Designing an antibody Fv against a molluscan brain-like fatty acid-binding protein

The target, a brain-like fatty acid-binding protein from a mollusc: MAGLQQFVGSWQETEKDGFEEMANALGLPADKKQMYQDAHTTISYAVSGDTVTINVGLVGAPGGRQFTFKLGEHYDSADLDGSPMKSLVNVEGDKLVEKHTNQNLHGAEMNIQRWIEGDKMMVKTTCNGLSMMSKYSKID

The starting Fv, with heavy and light chains each numbered sequentially: VH: QVQLVQSGAEVKKPGASVKVSCKAFGYKSTWDSIHWVRQAPGQGLEWVGWIFFVFELPRYAQKFQGRVTMTRDTSISTAYMELSRLRSDDTAVYYCARTRSPFDRDFESWGQGTMVTVSS VL: DIQMTQSPSSVSASVGDRVTIACQASQYMQIYGNWYQQRPGKAPQLLIYKDNNPQSGVPSRFSGSGSGTDFTLTINSLQPEDFATYYCQQDFFYPITFGGGTKLEIK

Here is the predicted structure of the unmutated complex.
Amino acid sequence: MAGLQQFVGSWQETEKDGFEEMANALGLPADKKQMYQDAHTTISYAVSGDTVTINVGLVGAPGGRQFTFKLGEHYDSADLDGSPMKSLVNVEGDKLVEKHTNQNLHGAEMNIQRWIEGDKMMVKTTCNGLSMMSKYSKID
Amino acid sequence: QVQLVQSGAEVKKPGASVKVSCKAFGYKSTWDSIHWVRQAPGQGLEWVGWIFFVFELPRYAQKFQGRVTMTRDTSISTAYMELSRLRSDDTAVYYCARTRSPFDRDFESWGQGTMVTVSS
Amino acid sequence: DIQMTQSPSSVSASVGDRVTIACQASQYMQIYGNWYQQRPGKAPQLLIYKDNNPQSGVPSRFSGSGSGTDFTLTINSLQPEDFATYYCQQDFFYPITFGGGTKLEIK
Repeated sequence: MAGLQQFVGSWQETEKDGFEEMANALGLPADKKQMYQDAHTTISYAVSGDTVTINVGLVGAPGGRQFTFKLGEHYDSADLDGSPMKSLVNVEGDKLVEKHTNQNLHGAEMNIQRWIEGDKMMVKTTCNGLSMMSKYSKID
Repeated sequence: QVQLVQSGAEVKKPGASVKVSCKAFGYKSTWDSIHWVRQAPGQGLEWVGWIFFVFELPRYAQKFQGRVTMTRDTSISTAYMELSRLRSDDTAVYYCARTRSPFDRDFESWGQGTMVTVSS
Repeated sequence: DIQMTQSPSSVSASVGDRVTIACQASQYMQIYGNWYQQRPGKAPQLLIYKDNNPQSGVPSRFSGSGSGTDFTLTINSLQPEDFATYYCQQDFFYPITFGGGTKLEIK
């Protein structure tokens, strides 16, 4: 759990790179691409014993979704649109390494890596051989 | 605290369309979290769909795809559900229902219901 | 889609009895459940959300629990106003799905 302490708190996405290429390859409707580009995720981390609690939401929207899990153990989660996922999170060195399998897309796999650079959390998302980068700023 | 008031009962012939309205009242109401749920006479509850307010992206149950359209007018705090190509098994009470937030799925407030009768 | 199997479909009970209603989701190891009461001719009303949280104004005789794919509604010491139909609902993924209902009737 010591590798998780650097992520504890609340974070707000401020930048995305490579989103348009990812969206095109995934077939996102053209009239919604700008809305998705402009939407920013919030995430918070709390640790209690061997249990991690995350809260995922959107900037400007009330509420969010909460998930509770243990490192190295699969847990049930959801994408922002409510699509069911199986998720697995581990710490590898200074990074959170995540695998998310979307059960509605015949097991499509999203791999996420998170690490700290200065006061930013860097996030690399890989799906179907395409990658995008996001930057998050701490808000507490 | 939020009250949801729906339009009145409708009688329609097969093949027609119906549009039901749901107006939200309250100082802090979030009508963009409005779902639609129907109940055929003597039957259980069936979710029809909603609009995810952040993206104005509709989500409909599979059986209604291509026949239902959900919209909203934020200026008058009103949500709409339109169901087309009506058939007799669409006869039901149609409820609008509100969640606490766009990410919650517990229906905290319900409209009074709108009876839609489809008769040949 | 997550299917909700609700049991029993009906129950006859007396004022003062304890009744337990069960729901089982078809998949996922952890699922939140919500419970609704519906009186004849009325809209459903939320009783319990996220397994065990009572909605504001719900009497303490109503309680909920959940574990894995299973969750329950318990009504202690039934009152005359509790004779209604009860529905469970999975609070997890779209499409939202409900149990088939449990009609609670006076004996």

The target site spans helical residues Lys32, Met35 and Tyr36, a strand-loop-strand stretch from Leu58 to Thr68, and another from Asp76 to Pro84. Initially, heavy CDR2 meets the helix and Asp81, heavy CDR3 lies against the loop around Pro62, and the light chain reaches Arg65, Asp76 and Pro84. Binder residues are always labelled heavy or light; unlabelled residues are the target's.

All structures and binding effects here come from computational prediction, not measurement. Each design mutates the incumbent, the best design so far, and is compared with it.

1. Heavy S29F/F55Y changes a CDR1 serine with no consistent target contact and a CDR2 phenylalanine resting on Met35, Tyr36 and Ala39. Predicted binding is greatly improved, and this design becomes the incumbent. Heavy Tyr55 lies against Gln34 and Met35 and hydrogen-bonds to Asp38, while light Asp91 gains a salt bridge with Arg65. Tyrosine plausibly suits this partly polar helix, although heavy Phe29, still without steady contact, could contribute by shaping its loop.

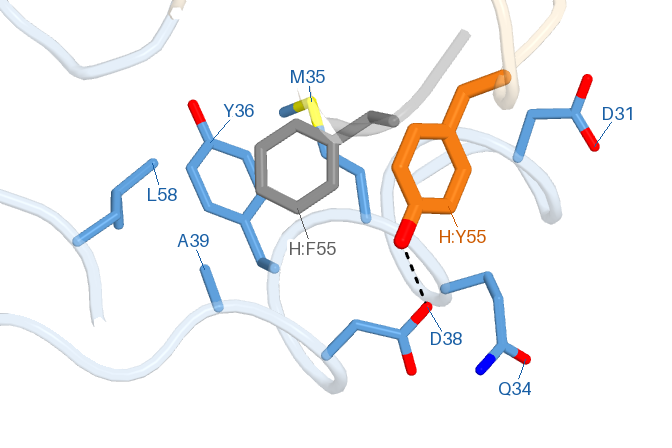
Heavy F55Y beside target Gln34, Met35 and Asp38, with the old side chain gray, the new one orange and target residues blue. These views use one predicted model apiece and draw its polar contacts as dashes; the text counts only contacts that most of the models share.

2. Heavy E56F/light Y32F replaces a glutamate that sits near the like-charged Asp31, bonding to it through its backbone, and a tyrosine lying against Arg65. The pair is predicted to be severely damaging. No reliable binding arrangement emerges, so any relief of charge repulsion is apparently outweighed.

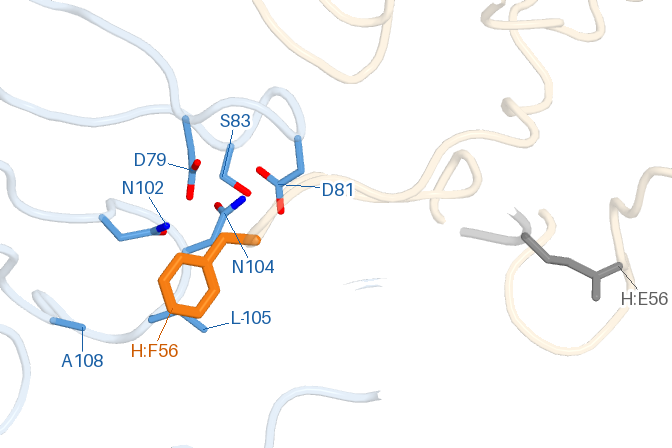
Heavy E56F, laid onto the earlier design's pose, with target Asp79, Asp81 and Ser83.

3. Heavy W31Y/light F92L alters a CDR1 tryptophan touching Met35, Ala39, Leu58 and Ala61, and a CDR3 phenylalanine touching Phe67 and Ser77. The design ranks far worse, and its placement is uncertain. Both replacements are smaller and may cover these largely nonpolar patches poorly.

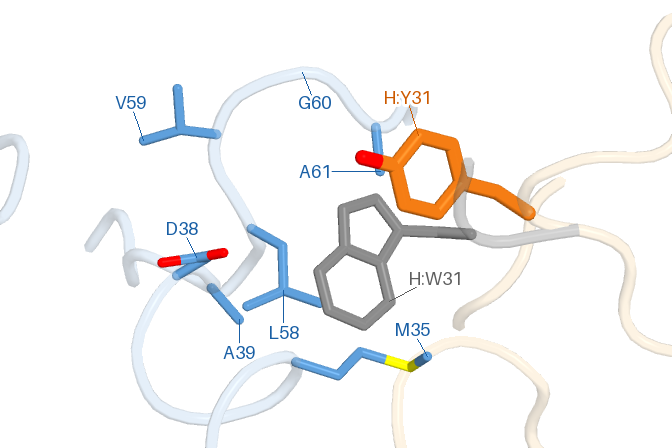
Heavy W31Y near target Met35, Ala39, Leu58 and Ala61.

4. Heavy W31V/Y55F changes the same tryptophan, between helix and loop, and removes the hydroxyl that bonds to Asp38. It comes out far behind in the prediction, with no dependable complex. Valine probably cannot span the surface an indole covers, though the missing hydroxyl may also matter.

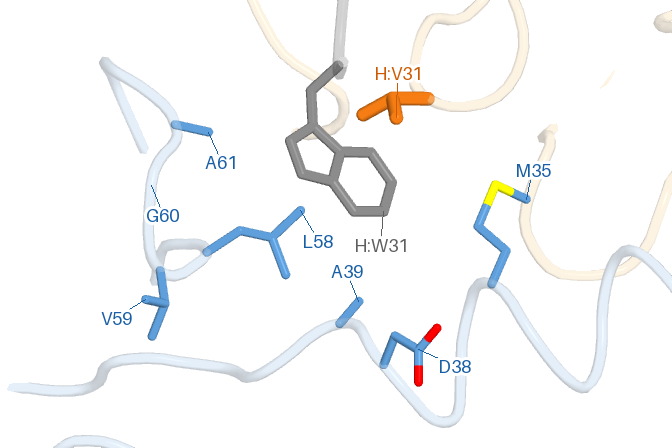
Heavy W31V with target Met35, Asp38, Ala39 and Leu58.

5. Light Y28E/Q30K puts charges into CDR1, where the tyrosine grazes Asp76 and the glutamine hydrogen-bonds to the Thr68 backbone. The change is computed to be strongly unfavorable. Neither new residue holds a lasting contact. Loss of the glutamine's bond is a likely cost, and Asp76 may repel the glutamate.

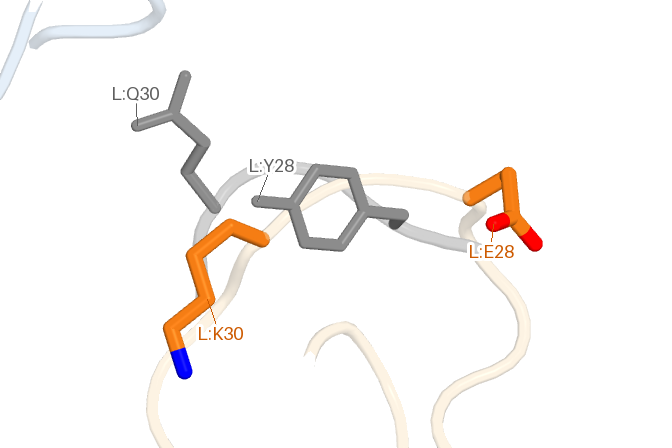
Light Y28E/Q30K, with the old binder laid onto the new pose and no target residue near enough to draw.

6. Heavy Y55F/L57Y alters two helix-facing residues: the tyrosine bonded to Asp38 and a leucine against Asp31, Lys32 and Met35. Predicted binding is reduced. Heavy Tyr57 keeps the leucine's neighbours and bonds to Asp81, but heavy Phe55 cannot bond to Asp38, and heavy Arg59 loses its bond to Ser83. The new hydrogen bond seemingly does not repay these losses.

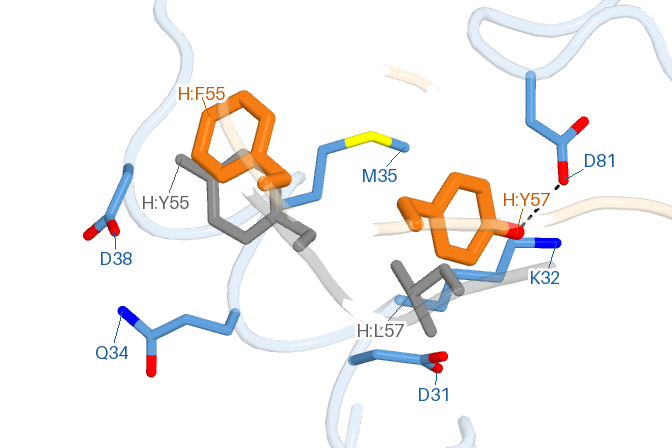
Heavy Y55F/L57Y among target Lys32, Met35, Asp38 and Asp81.

7. Heavy Y55F/light Y32I replaces the tyrosines contacting Asp38 and Arg65, respectively. This design ranks much worse. Heavy Phe55 moves to Tyr36, Ala39 and Leu80, heavy Phe52 and Leu57 lose helix contacts, and light Ile32 finds no stable partner. Isoleucine may lack the reach and flat face to lie along arginine.

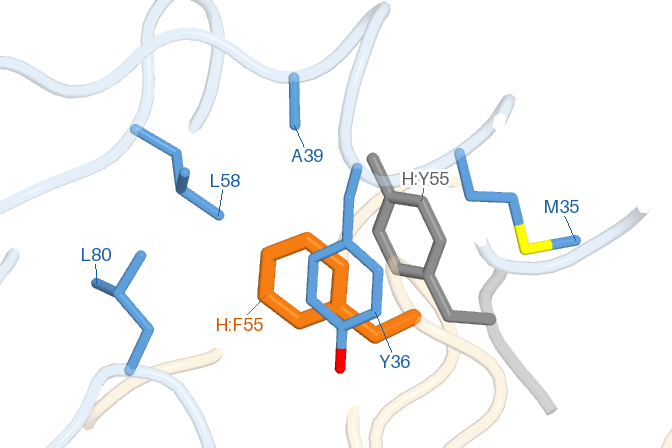
Heavy Y55F with target Tyr36, Ala39 and Leu80, the old binder laid onto the new pose.

8. Heavy F52N/Y55E exchanges two rings that touch Met35 for polar side chains. The result is computed to be highly unfavorable, and the Fv cannot be placed with confidence. Met35 probably loses nonpolar cover, while the glutamate would sit near acidic Asp38.

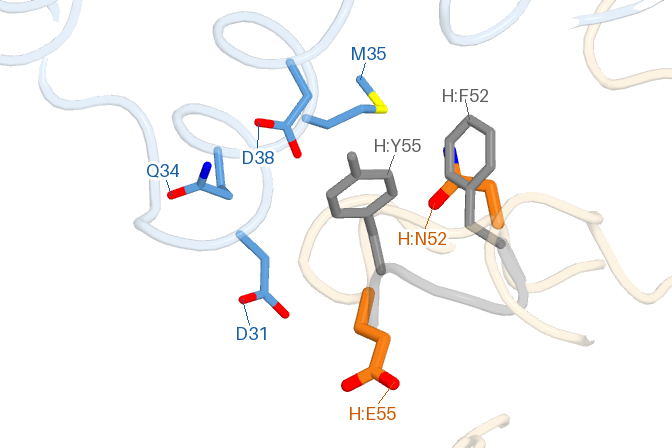
Heavy F52N/Y55E, laid onto the earlier design's pose, beside target Gln34, Met35 and Asp38.

9. Heavy P102V/light Q30K changes a CDR3 proline against Leu58 and Leu80 and the glutamine bonded to Thr68. Predicted binding is sharply reduced, with no trustworthy structure to inspect. Light Q30K also appears in design 5, which casts suspicion on it without isolating it.

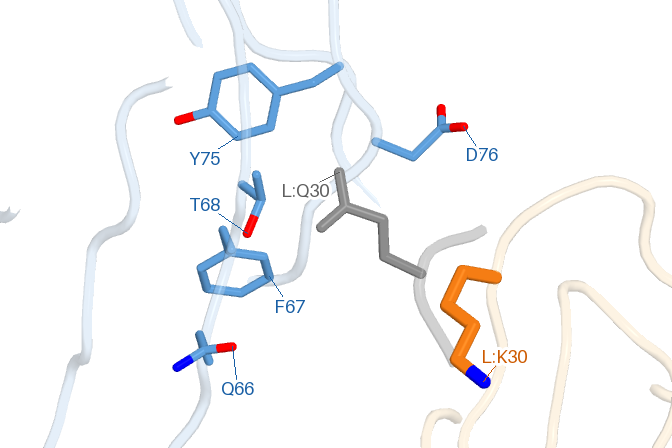
Light Q30K near target Gln66, Phe67 and Thr68.

10. Heavy W31E/light F92W replaces the tryptophan on Met35 and Leu58 and enlarges the ring on Phe67 and Ser77. The combination is predicted to be very damaging, and no clear pose results. A charge on a nonpolar patch is probably costly, and the larger ring may crowd its neighbours.

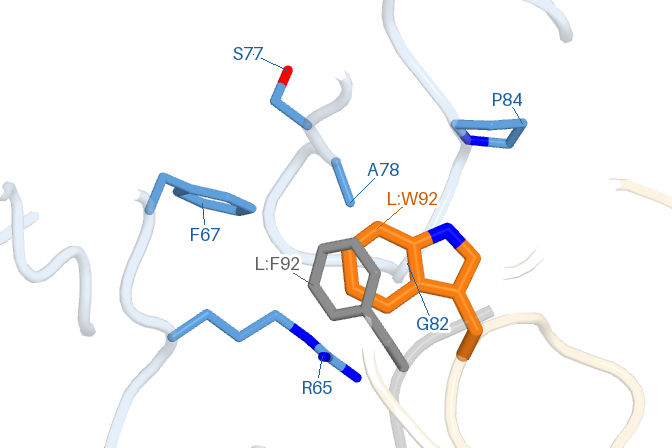
Light F92W beside target Arg65, Phe67 and Ser77.

11. Heavy L57V/light F93V shortens the leucine on Asp31, Lys32 and Met35 and the phenylalanine on Pro84. The mutations are predicted to be tolerated, with no clear gain, so the incumbent stays. Light Val93 still touches Pro84, heavy Val57 only brushes Met35, and heavy Tyr55 loses its Asp38 bond. These contacts may be dispensable, or offset by a new bond from heavy Arg105 to the Leu80 backbone.

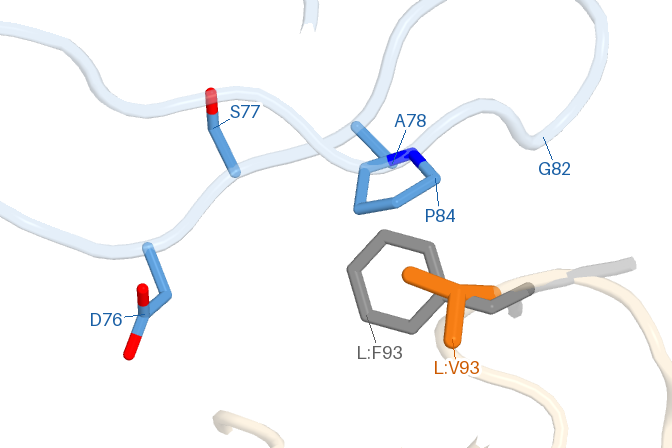
Light F93V with target Ser77, Gly82 and Pro84.

12. Light M29K/F92V changes a methionine with no regular target contact and the phenylalanine on Phe67 and Ser77. It comes out far behind in the prediction and yields no convincing complex. Valine may be too short to reach Phe67, or lysine may disturb light CDR1.

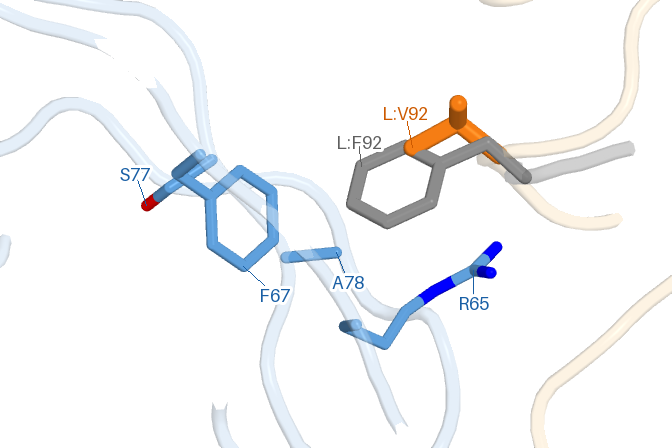
Light F92V near target Phe67, Ser77 and Ala78.

13. Heavy W50Y/light Y94L replaces a tryptophan that skims Asp81 and a tyrosine resting on Gly82. The design ranks better and becomes the incumbent. Heavy Tyr50 hydrogen-bonds to the Asp81 backbone, and light Leu94 forms a backbone-to-backbone bond with Gly82. Heavy Phe52 moves from Met35 to Leu80, while heavy Tyr55 trades its Asp38 bond for one from its backbone to Lys32. Together, the smaller residues may let this target loop settle closer.

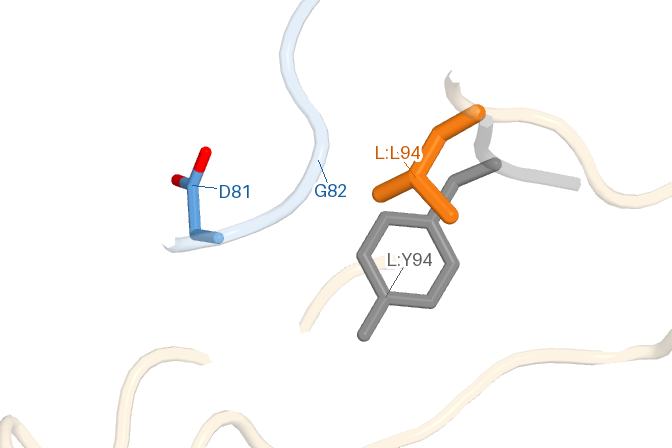
Light Y94L beside target Asp81 and Gly82.

14. Heavy P102N/light F93W alters the proline, now against Pro62, and the phenylalanine on Pro84. Predicted binding is essentially unchanged, and neither mutation is kept. Heavy Asn102 bonds to the Pro62 backbone and light Trp93 to that of Ser77. However, heavy Trp31 leaves Pro62 and light Phe92 loses its backbone bond to Arg65, so gains and losses may cancel.

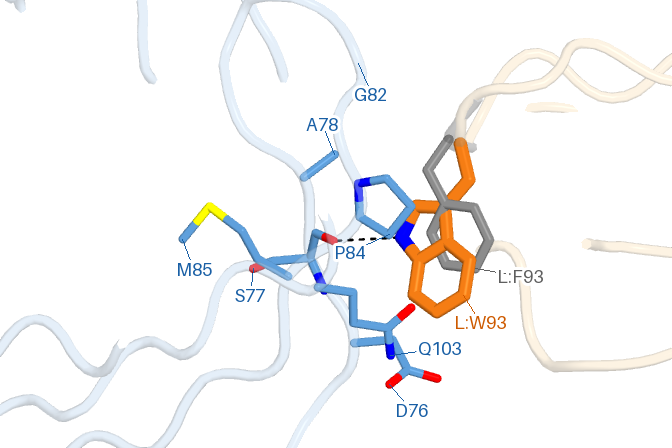
Light F93W with target Asp76, Ser77 and Pro84.

15. Heavy F52I/light F92L makes two aromatic residues aliphatic, the first on Leu80 and Asp81, the second on Phe67 and Asp76. This is computed to be strongly unfavorable. The pose shifts: heavy Ile52 meets Met35, light Leu92 keeps Phe67 but lacks the backbone bond to Arg65, and heavy Tyr50 loses its Asp81 bond. Ring shape, beyond hydrophobicity, seems to matter at one or both positions.

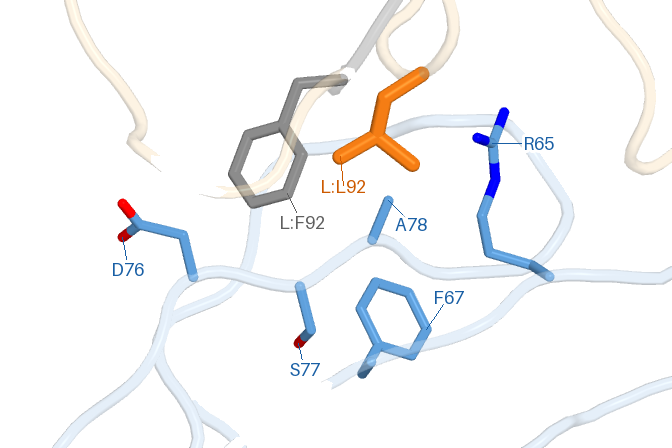
Light F92L among target Arg65, Phe67, Asp76 and Ala78.

16. Heavy Y50L/light F92R removes the hydroxyl bonded to Asp81 and puts a charge in place of the ring on Phe67. Predicted binding is greatly reduced. The Fv adopts a different pose, with heavy Leu50 disengaged and light Arg92 at Gly27 and Pro29. The lost bond and repulsion from Arg65 could both contribute.

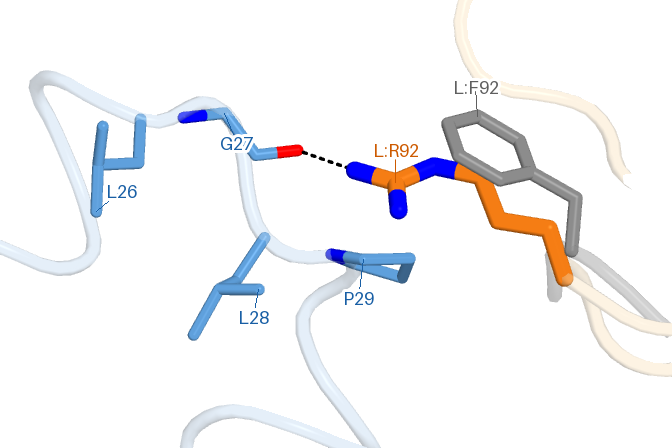
Light F92R with target Gly27 and Pro29, the old binder laid onto the new pose.

17. Heavy L57Y/F103L changes a leucine now just grazing Asp81 and a CDR3 phenylalanine nestled among Leu58, Ala61, Gly63, Gly64, Arg65 and Leu80. The design ranks far worse. In a shifted pose, heavy Tyr57 again bonds to Asp81, but heavy Leu103 touches only Gly57, Gly64 and Leu80 and has no backbone bond to Arg65. Leucine probably underfills the ring's space, although heavy L57Y also accompanies the setback in design 6.

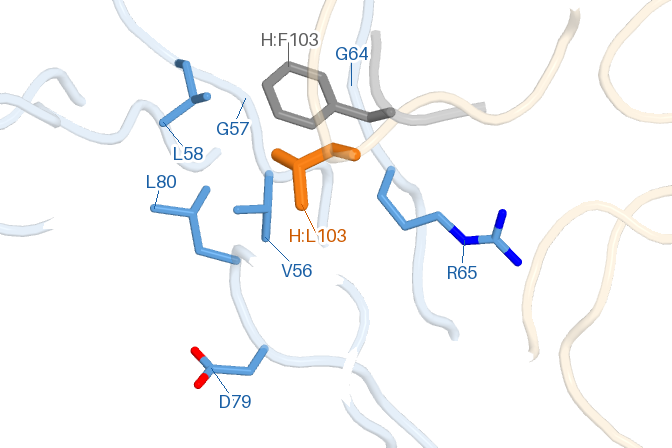
Heavy F103L near target Leu58, Gly64, Arg65 and Leu80.

The best overall is design 13, which carries heavy S29F/W50Y/F55Y and light Y94L and is predicted to bind far better than the start: VH: QVQLVQSGAEVKKPGASVKVSCKAFGYKFTWDSIHWVRQAPGQGLEWVGYIFFVYELPRYAQKFQGRVTMTRDTSISTAYMELSRLRSDDTAVYYCARTRSPFDRDFESWGQGTMVTVSS VL: DIQMTQSPSSVSASVGDRVTIACQASQYMQIYGNWYQQRPGKAPQLLIYKDNNPQSGVPSRFSGSGSGTDFTLTINSLQPEDFATYYCQQDFFLPITFGGGTKLEIK

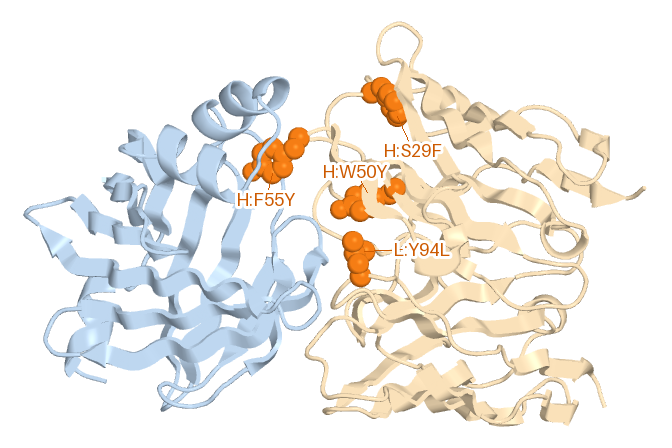
The final complex, with the target pale blue, the binder pale orange and side chains that differ from the start as orange spheres.

The predictions favor aromatic side chains on this target's nonpolar patches: heavy Phe103 among Leu58, Arg65 and Leu80, heavy Trp31 on the Gly60–Pro62 loop, heavy Phe52 on Leu80, heavy Tyr55 on the helix, and light Phe92 on Phe67. They also favor hydrogen bonds to the target's backbone, from heavy Tyr50, light Gln30, light Tyr32 and the main chain of light Leu94. Heavy Arg59 supplies a positive partner for Asp81. Because mutations come in pairs, each single-position preference is an inference.

Light 93 appears flexible, accepting valine or tryptophan, and valine at heavy 57 and asparagine at heavy 102 are also tolerated. The predictions argue against shrinking or charging the central aromatics, returning heavy 55 to phenylalanine, placing lysine at light 30, or adding a hydrogen bond at the expense of the surrounding fit.